The target is a diguanylate cyclase from an unclassified Pseudoalteromonas, possibly a single domain of it: MLMLDVDHFKSVNDRAGHAIGDKVLIAIASTLNNCVRETDSVCRLGGEEFAVILPNIDKDGAEVTAEKIRTAIERTDIPEYTDIYGQVTTSIGIAKAEENETIDTVLTNADKALYLAKESGRNKSVLFIPQDS

The starting design is a 90-residue minibinder: SSPSELRSDEGIKRLAKELSEAKSEEEVRRIIRKALLKIGVPKLSPEEARRYLRRLNIFYNMLNGRDPENQIRMSDIIKEVYREVIAESQ

Computed backbone of the complex, before any changes:
């Protein structure tokens, strides 16, 4: 699972208004849909949060996919926004579901990794590393 | 079905399927509102509600195609109806 947050999305809305902010979110969703396999799922969770479900993938494949997405979003030209205000970036938390883990547990682990990505400078992906497990 | 069973992954998957079959935004809003009232959303903590809504969004998007506008709009509708239900219970 990948958990994504649009970096500084409040600033997007403050600068360009909510109508253009919605266009930014639609462009991000389009970019996500183009980066993933047919079997993957792209989910908007609300606000500036997205999740990507990657079935049958190992952690190395998940990290490669996360970096592909992050780079693709950074390179996305968004009409009425990027020419005026610059590129949009994302921070990504990566968590692999272990045996018998609930979806809530995987979401929590991805959230922890996402928090570290944001605290360490944004515009990056971080893999969740379980302690002593 | 009990509120606890309706909040389970199986209950949410059934709700997500019902939403995917809805034919109008008005119908989507009615389905969501009915479901939130049945599971007792006003009695949930904000964090419990957040976990429920996140799972609903995930299961809905797993069933549906990759339509960026629908992905944004459905998530907004879910949040709007949740806020309405909470406001009415206050």
């Amino acid at each position: 699972m990948l958990m994504l947050d649009v970096d500084h999305f409040k600033s997007v809305n403050d600068r360009a208004g909510h109508a253009i902010g919605d266009k930014v979110l639609i462009a991000i969703a389009s970019t996500l849909n183009n980066c993933v396999r047919e079997t993957d799922s792209v989910c908007r969770l609300g606000g500036e949060e997205f999740a990507v479900i990657l079935p049958n993938i190992d952690k190395d494949g998940a990290e490669v996919t996360a970096e592909k997405i992050r780079t693709a979003i950074e390179r996305t030209d968004i009409p009425e926004y990027t020419d005026i205000y610059g590129q949009v970036t994302t921070s990504i938390g990566i968590a692999k579901a272990e045996e018998n883990e609930t979806i809530d547990t995987v979401l929590t682990n991805a959230d922890k990794a996402l928090y570290l990505a944001k605290e360490s400078g944004r515009n990056k992906s971080v893999l969740f590393i379980p302690q002593d497990s | 079905s009990s509120p606890s069973e309706l909040r389970s992954d199986e209950g949410i998957k059934r709700l997500a399927k019902e939403l995917s079959e809805a034919k109008s935004e008005e119908e989507v809003r009615r389905i969501i509102r009915k479901a939130l009232l049945k599971i007792g959303v006003p009695k949930l903590s904000p964090e419990e509600a957040r976990r429920y809504l996140r799972r609903l969004n995930i299961f809905y998007n797993m069933l549906n195609g990759r339509d960026p506008e629908n992905q944004i709009r459905m998530s907004d509708i879910i949040k709007e109806v949740y806020r309405e239900v909470i406001a009415e219970s206050q």

The site spans the target's hydrophobic Leu25, Ile26, Ile103 and Leu107, a strand from Ser41 to Gly46, a loop around Glu38, and the acidic Glu49, Asp104 and Asp111. The binder meets it with its fourth and fifth helices and the loop between them. Every structure and binding outcome here is predicted by computer modelling, not measured.

Each mutant is made from the running best, initially the starting design, and its substitutions are kept only if it improves on that design.

## Mutant 1: positions 68 and 69

With glutamate in place of Pro68 and aspartate in place of Glu69, the mutant is predicted to bind less well than the running best. Pro68 rests against the target's Ala29 and Ser30; glutamate trades Ser30 for a hydrogen bond to Asn33. The shorter Asp69 scarcely reaches the target's Ile26. The new bond may not repay the lost packing.

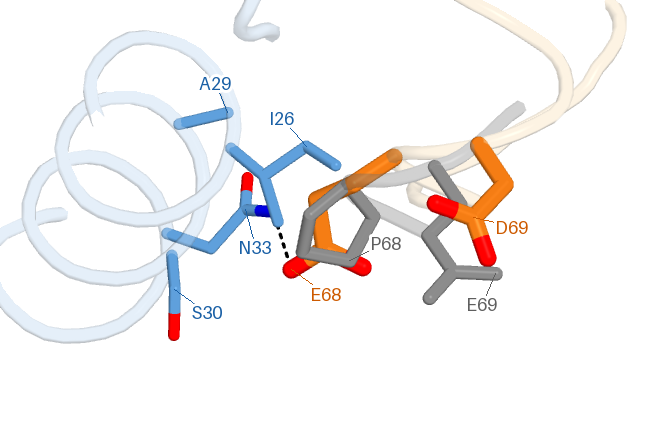
Glu68 and Asp69 near the target's Ile26, Ala29, Ser30 and Asn33, with old side chains gray, new ones orange and target residues blue. In every panel, a dashed line is a polar contact in that particular model; the text counts only contacts that most of the models share.

## Mutant 2: positions 66 and 72

With lysine in place of Arg66 and histidine in place of Ile72, predicted affinity sinks far below the running best. Arg66 hydrogen-bonds to the target backbone at Arg37, Glu38 and Asp40; lysine keeps only the Arg37 bond. Ile72 lies against the target's Leu25, Ile26, Arg44 and Phe50, whereas the more polar histidine leaves Leu25 and Phe50. The binder's Asp76 also loses its salt bridge to Arg44.

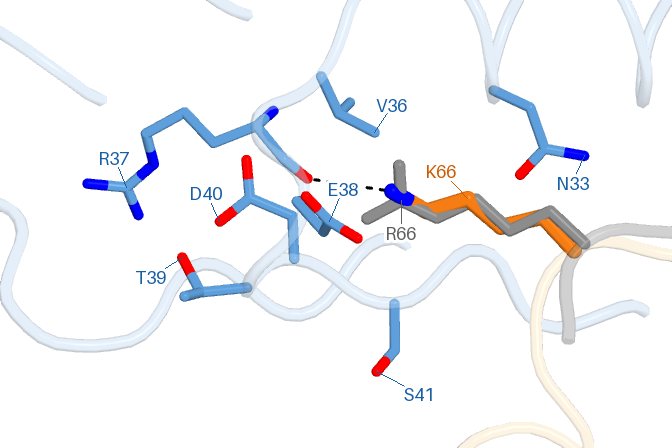
Lysine in place of Arg66, beside the target's Asn33, Arg37, Glu38 and Asp40.

## Mutant 3: positions 72 and 75

Histidine in place of Ile72, with isoleucine in place of Ser75, sends predicted affinity down. Histidine again leaves the target's Leu25 and Phe50. Ile75 lies along the target's Arg44 to Gly46 but has no hydroxyl to retain serine's bond to the Gly46 backbone. Either loss could contribute.

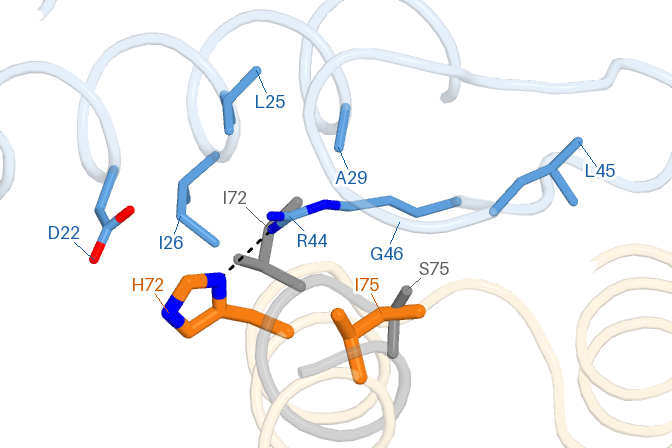
His72 and Ile75 near the target's Leu25, Ile26, Arg44 and Gly46.

## Mutant 4: positions 54 and 71

Given lysine in place of Arg54 and aspartate in place of Gln71, the complex is expected to form less readily. Lysine preserves arginine's salt bridges to the target's Glu49 and Asp111. Aspartate, shorter than glutamine, loses the hydrogen bonds to the target's Asn33 and Val42 backbone, making position 71 the likelier cause, though it is not tested alone.

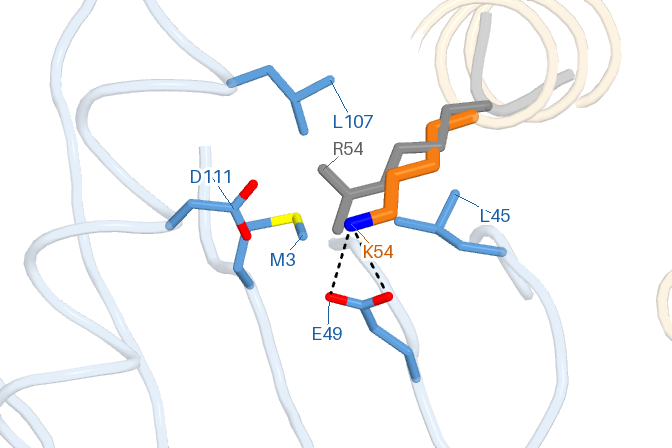
Lysine in place of Arg54, near the target's Leu45, Glu49 and Asp111.

## Mutant 5: positions 68 and 72

Lysine in place of Pro68, with valine in place of Ile72, sharply lowers predicted affinity. Lys68 keeps the target's Ser30 but leaves Ala29. Valine, just one carbon smaller than isoleucine, retains the target's Arg44 but loses Leu25, Ile26 and Phe50, suggesting that this patch needs reach as well as hydrophobicity.

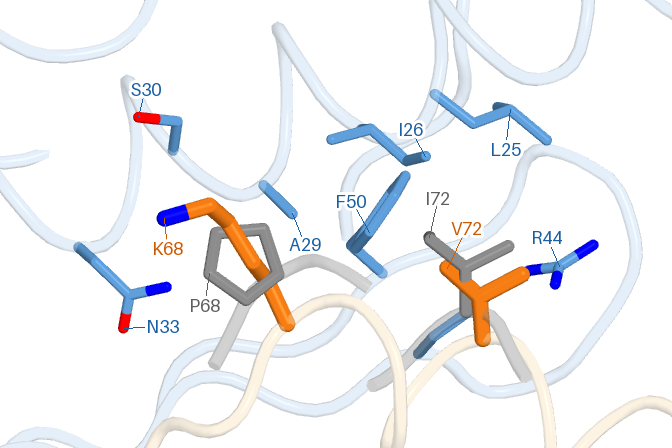
Val72 and Lys68 near the target's Leu25, Ile26, Ala29, Ser30 and Phe50.

## Mutant 6: position 54

Between the running best and a mutant with alanine in place of Arg54, the running best is the better predicted binder. Alanine makes no salt bridge to the target's Glu49 or Asp111 and only grazes Leu45. Since the substitution stands alone, the cost belongs to this position, probably reflecting the loss of both charge and packing.

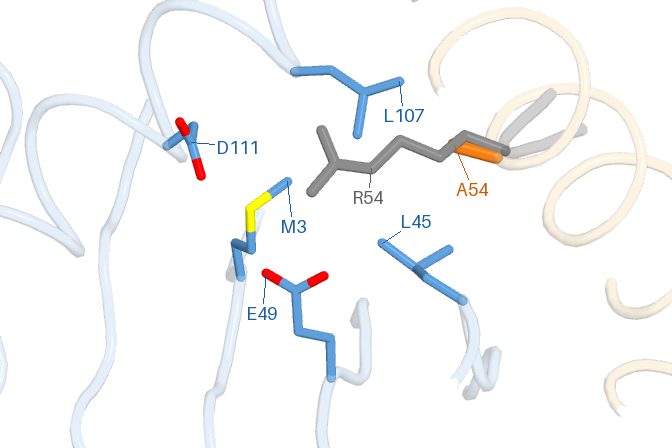
Alanine in place of Arg54, near the target's Leu45, Glu49 and Asp111.

## Mutant 7: positions 62 and 72

With serine in place of Met62 and threonine in place of Ile72, predicted affinity falls far below the running best. Position 62 merely brushes the target's Ser41 before and after. Threonine, short and polar, gives up the target's Leu25, Ile26 and Phe50 as valine does, which seems the larger problem.

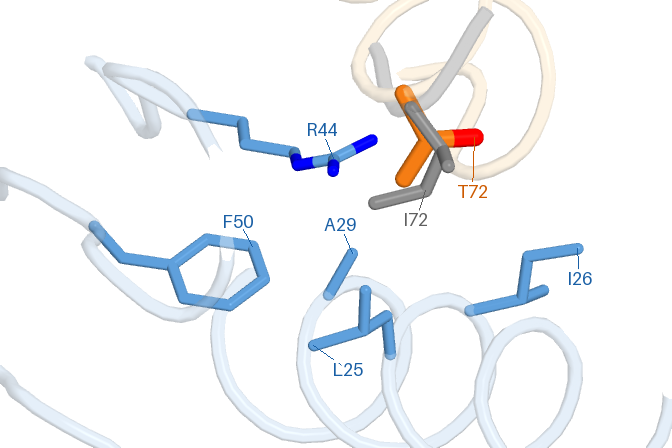
Threonine in place of Ile72, near the target's Leu25, Ile26, Arg44 and Phe50.

## Mutant 8: positions 55 and 58

Glutamine in place of Arg55, with glycine in place of Ile58, drives predicted affinity steeply down. The mutant cannot be placed reliably, so its contacts are unknown. In the running best, Arg55 pairs with the target's Asp104, and Ile58 nestles among Cys43, Leu45, Ile103 and Leu107. Glutamine removes the charge, while glycine removes the side chain and may loosen the helix.

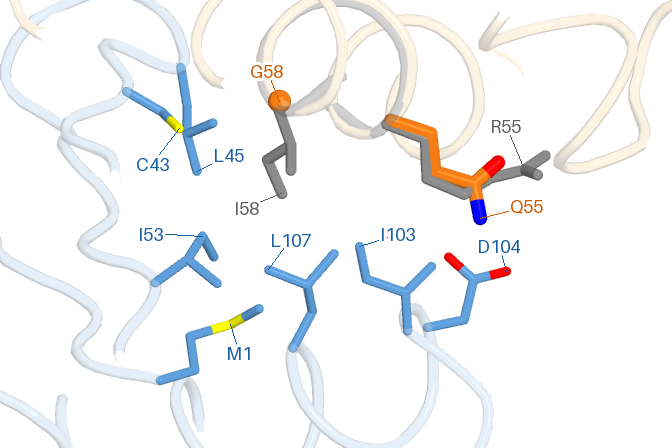
Gly58 and Gln55, laid onto the earlier design's pose, near the target's Cys43, Leu45, Ile103, Asp104 and Leu107.

## Mutant 9: position 62

Given glutamine in place of Met62, the complex is expected to form more readily. Glutamine only skims the target's Ser41 and Ile53, and the binder's Arg51 comes to rest against the target's Asp104. These small shifts do not clearly explain the gain. The mutant becomes the running best.

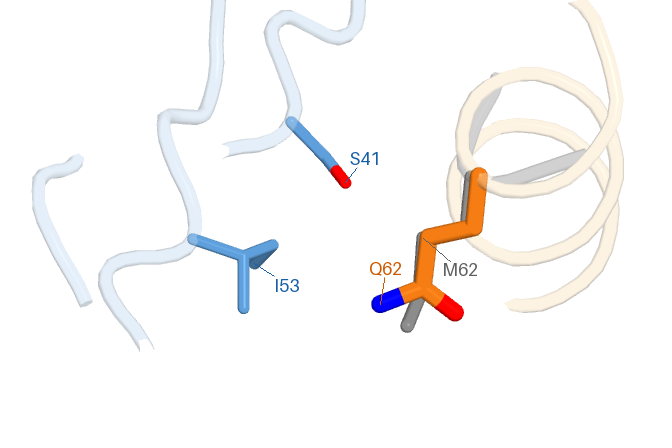
Glutamine in place of Met62, near the target's Ser41 and Ile53.

## Mutant 10: positions 66 and 68

Lysine in place of Arg66, with alanine in place of Pro68, raises predicted affinity, and both are carried forward. Lysine makes fewer hydrogen bonds than arginine but holds the target backbone at Glu38 and Asp40 and adds contact with Val36. Alanine, small and suited to a helix, keeps both the target's Ala29 and Ser30, unlike glutamate or lysine there. Lys66 also appears in mutant 2, so its accompanying substitutions evidently matter.

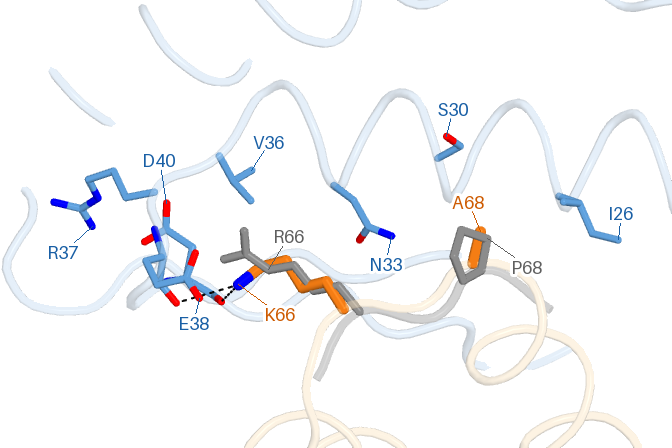
Lys66 and Ala68 near the target's Ser30, Asn33, Val36, Glu38 and Asp40.

## Mutant 11: positions 51 and 79

With serine in place of Arg51 and glycine in place of Lys79, the mutant is predicted to bind better than the running best, and replaces it. Where arginine simply leans on the target's Asp104, serine forms a hydrogen bond to it. Position 79 makes no lasting target contact either way. The new bond is a plausible cause, although an indirect effect of glycine remains possible.

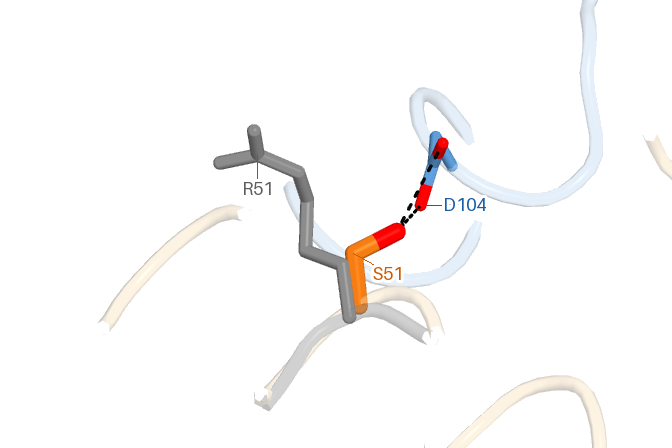
Serine in place of Arg51, beside the target's Asp104.

## Mutant 12: positions 54 and 72

With leucine in place of both Arg54 and Ile72, predicted affinity drops far below the running best. Leu54 touches the target's Leu45, Ile103 and Leu107 but forfeits the salt bridges to Glu49 and Asp111. Leu72 still covers the hydrophobic patch, yet its backbone bond to the target's Arg44 disappears. Extra nonpolar contact apparently cannot replace these polar links.

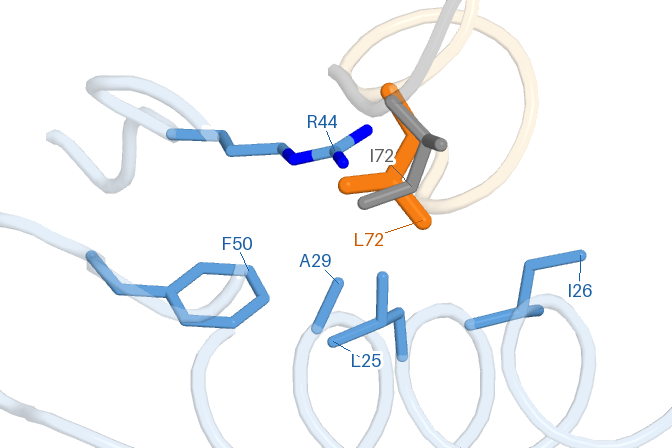
Leucine in place of Ile72, near the target's Leu25, Ile26, Ala29, Arg44 and Phe50.

## Mutant 13: positions 55 and 76

Tyrosine in place of Arg55, with glutamate in place of Asp76, moves predicted affinity down. Glu76 preserves the salt bridge to the target's Arg44. Tyrosine hydrogen-bonds to the target's Asp104 and reaches Leu107, but cannot pair charges as arginine does. The binder's Phe59 also loses the target's Ile103, so the ring may disturb neighboring packing.

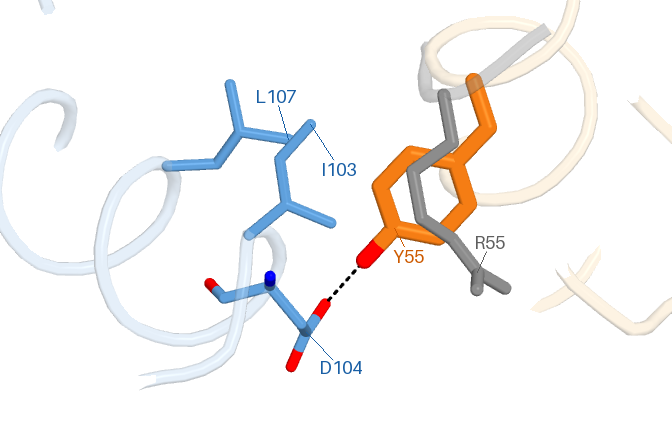
Tyrosine in place of Arg55, near the target's Ile103, Asp104 and Leu107.

## Mutant 14: positions 55 and 66

Given asparagine in place of Arg55 and tyrosine in place of Lys66, the complex is expected to form far less readily. No trustworthy arrangement emerges for it. The substitutions remove the positive groups that meet the target's Asp104 and the backbone at Glu38 and Asp40, and either loss might be responsible.

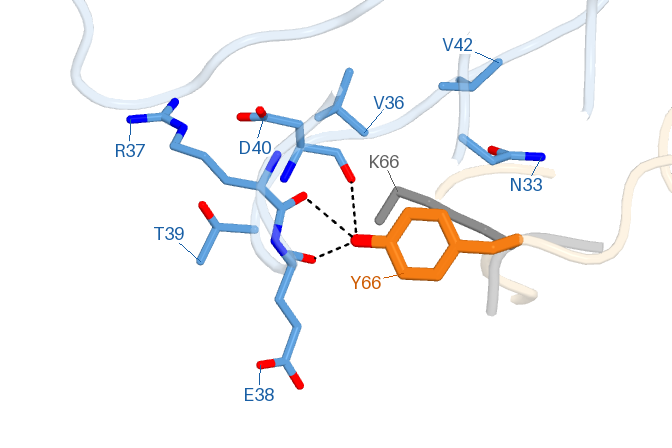
Tyrosine in place of Lys66, near the target's Asn33, Val36, Glu38 and Asp40.

## Mutant 15: positions 9 and 61

Tyrosine in place of Asp9, with lysine in place of Asn61, greatly lowers predicted affinity. Position 9 loses only a glancing contact with the target's Ile103. Lys61 touches the target's Val42 and Cys43 as asparagine does, but the binder's Lys66 loses its hold on the target's Asn33, Val36 and Glu38. The longer, charged side chain may displace the nearby binder loop.

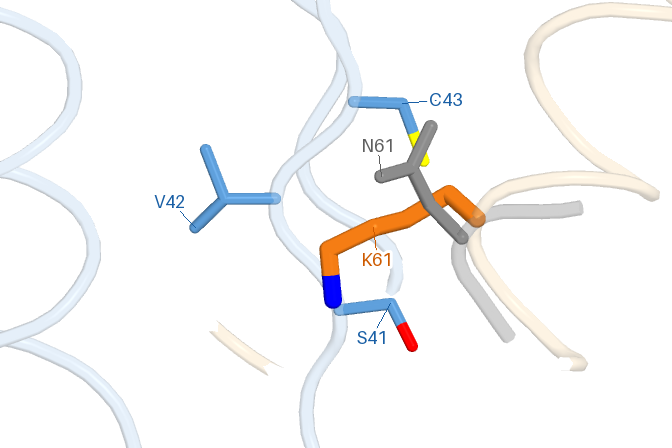
Lysine in place of Asn61, near the target's Ser41, Val42 and Cys43.

## Mutant 16: positions 57 and 62

With phenylalanine in place of Asn57 and histidine in place of Gln62, the running best is by far the better predicted binder. Phenylalanine keeps asparagine's contact with the target's Leu45, and histidine gains a hydrogen bond to the target's Ser41. The contacts do not account for the decline.

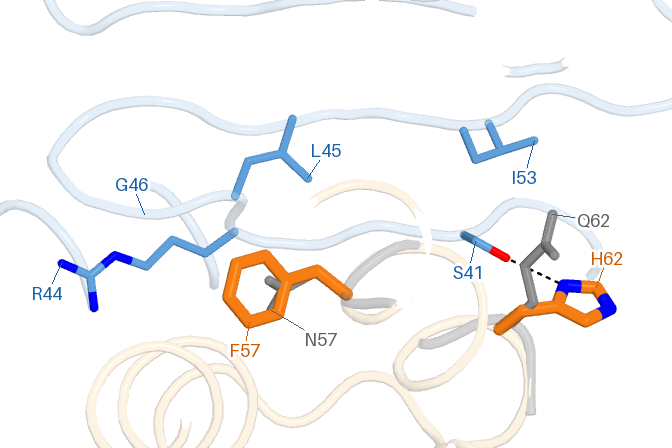
Phe57 and His62 near the target's Ser41, Leu45 and Ile53.

The overall best is mutant 11, which carries Ser51, Gln62, Lys66, Ala68 and Gly79 and is predicted to bind far better than the starting design: SSPSELRSDEGIKRLAKELSEAKSEEEVRRIIRKALLKIGVPKLSPEEARSYLRRLNIFYNQLNGKDAENQIRMSDIIGEVYREVIAESQ

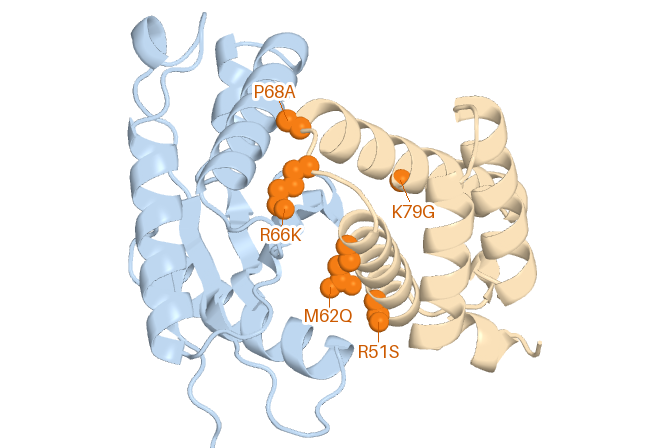
The whole final complex, with the target pale blue, the binder pale orange and side chains that differ from the start as orange spheres.

The predictions favor a binder that covers both hydrophobic patches. The binder's Ile72 meets the target's Leu25, Ile26 and Phe50, and its Ile58 meets Cys43, Ile53, Ile103 and Leu107. Every mutant replacing either isoleucine fares worse, although each carries another substitution.

Around these, the predictions favor positive charge at binder positions 54 and 55, facing the target's Glu49, Asp111 and Asp104, and a long basic side chain at 66 for the target's loop backbone. The binder's Gln71 and Ser51 supply hydrogen bonds, and its Asp76 pairs with the target's Arg44. A compact residue appears to suit position 68, and glutamine suits 62. They argue against short or polar side chains at 58 and 72, neutral ones at 54 and 55, and, more tentatively, added bulk at 57 and 61.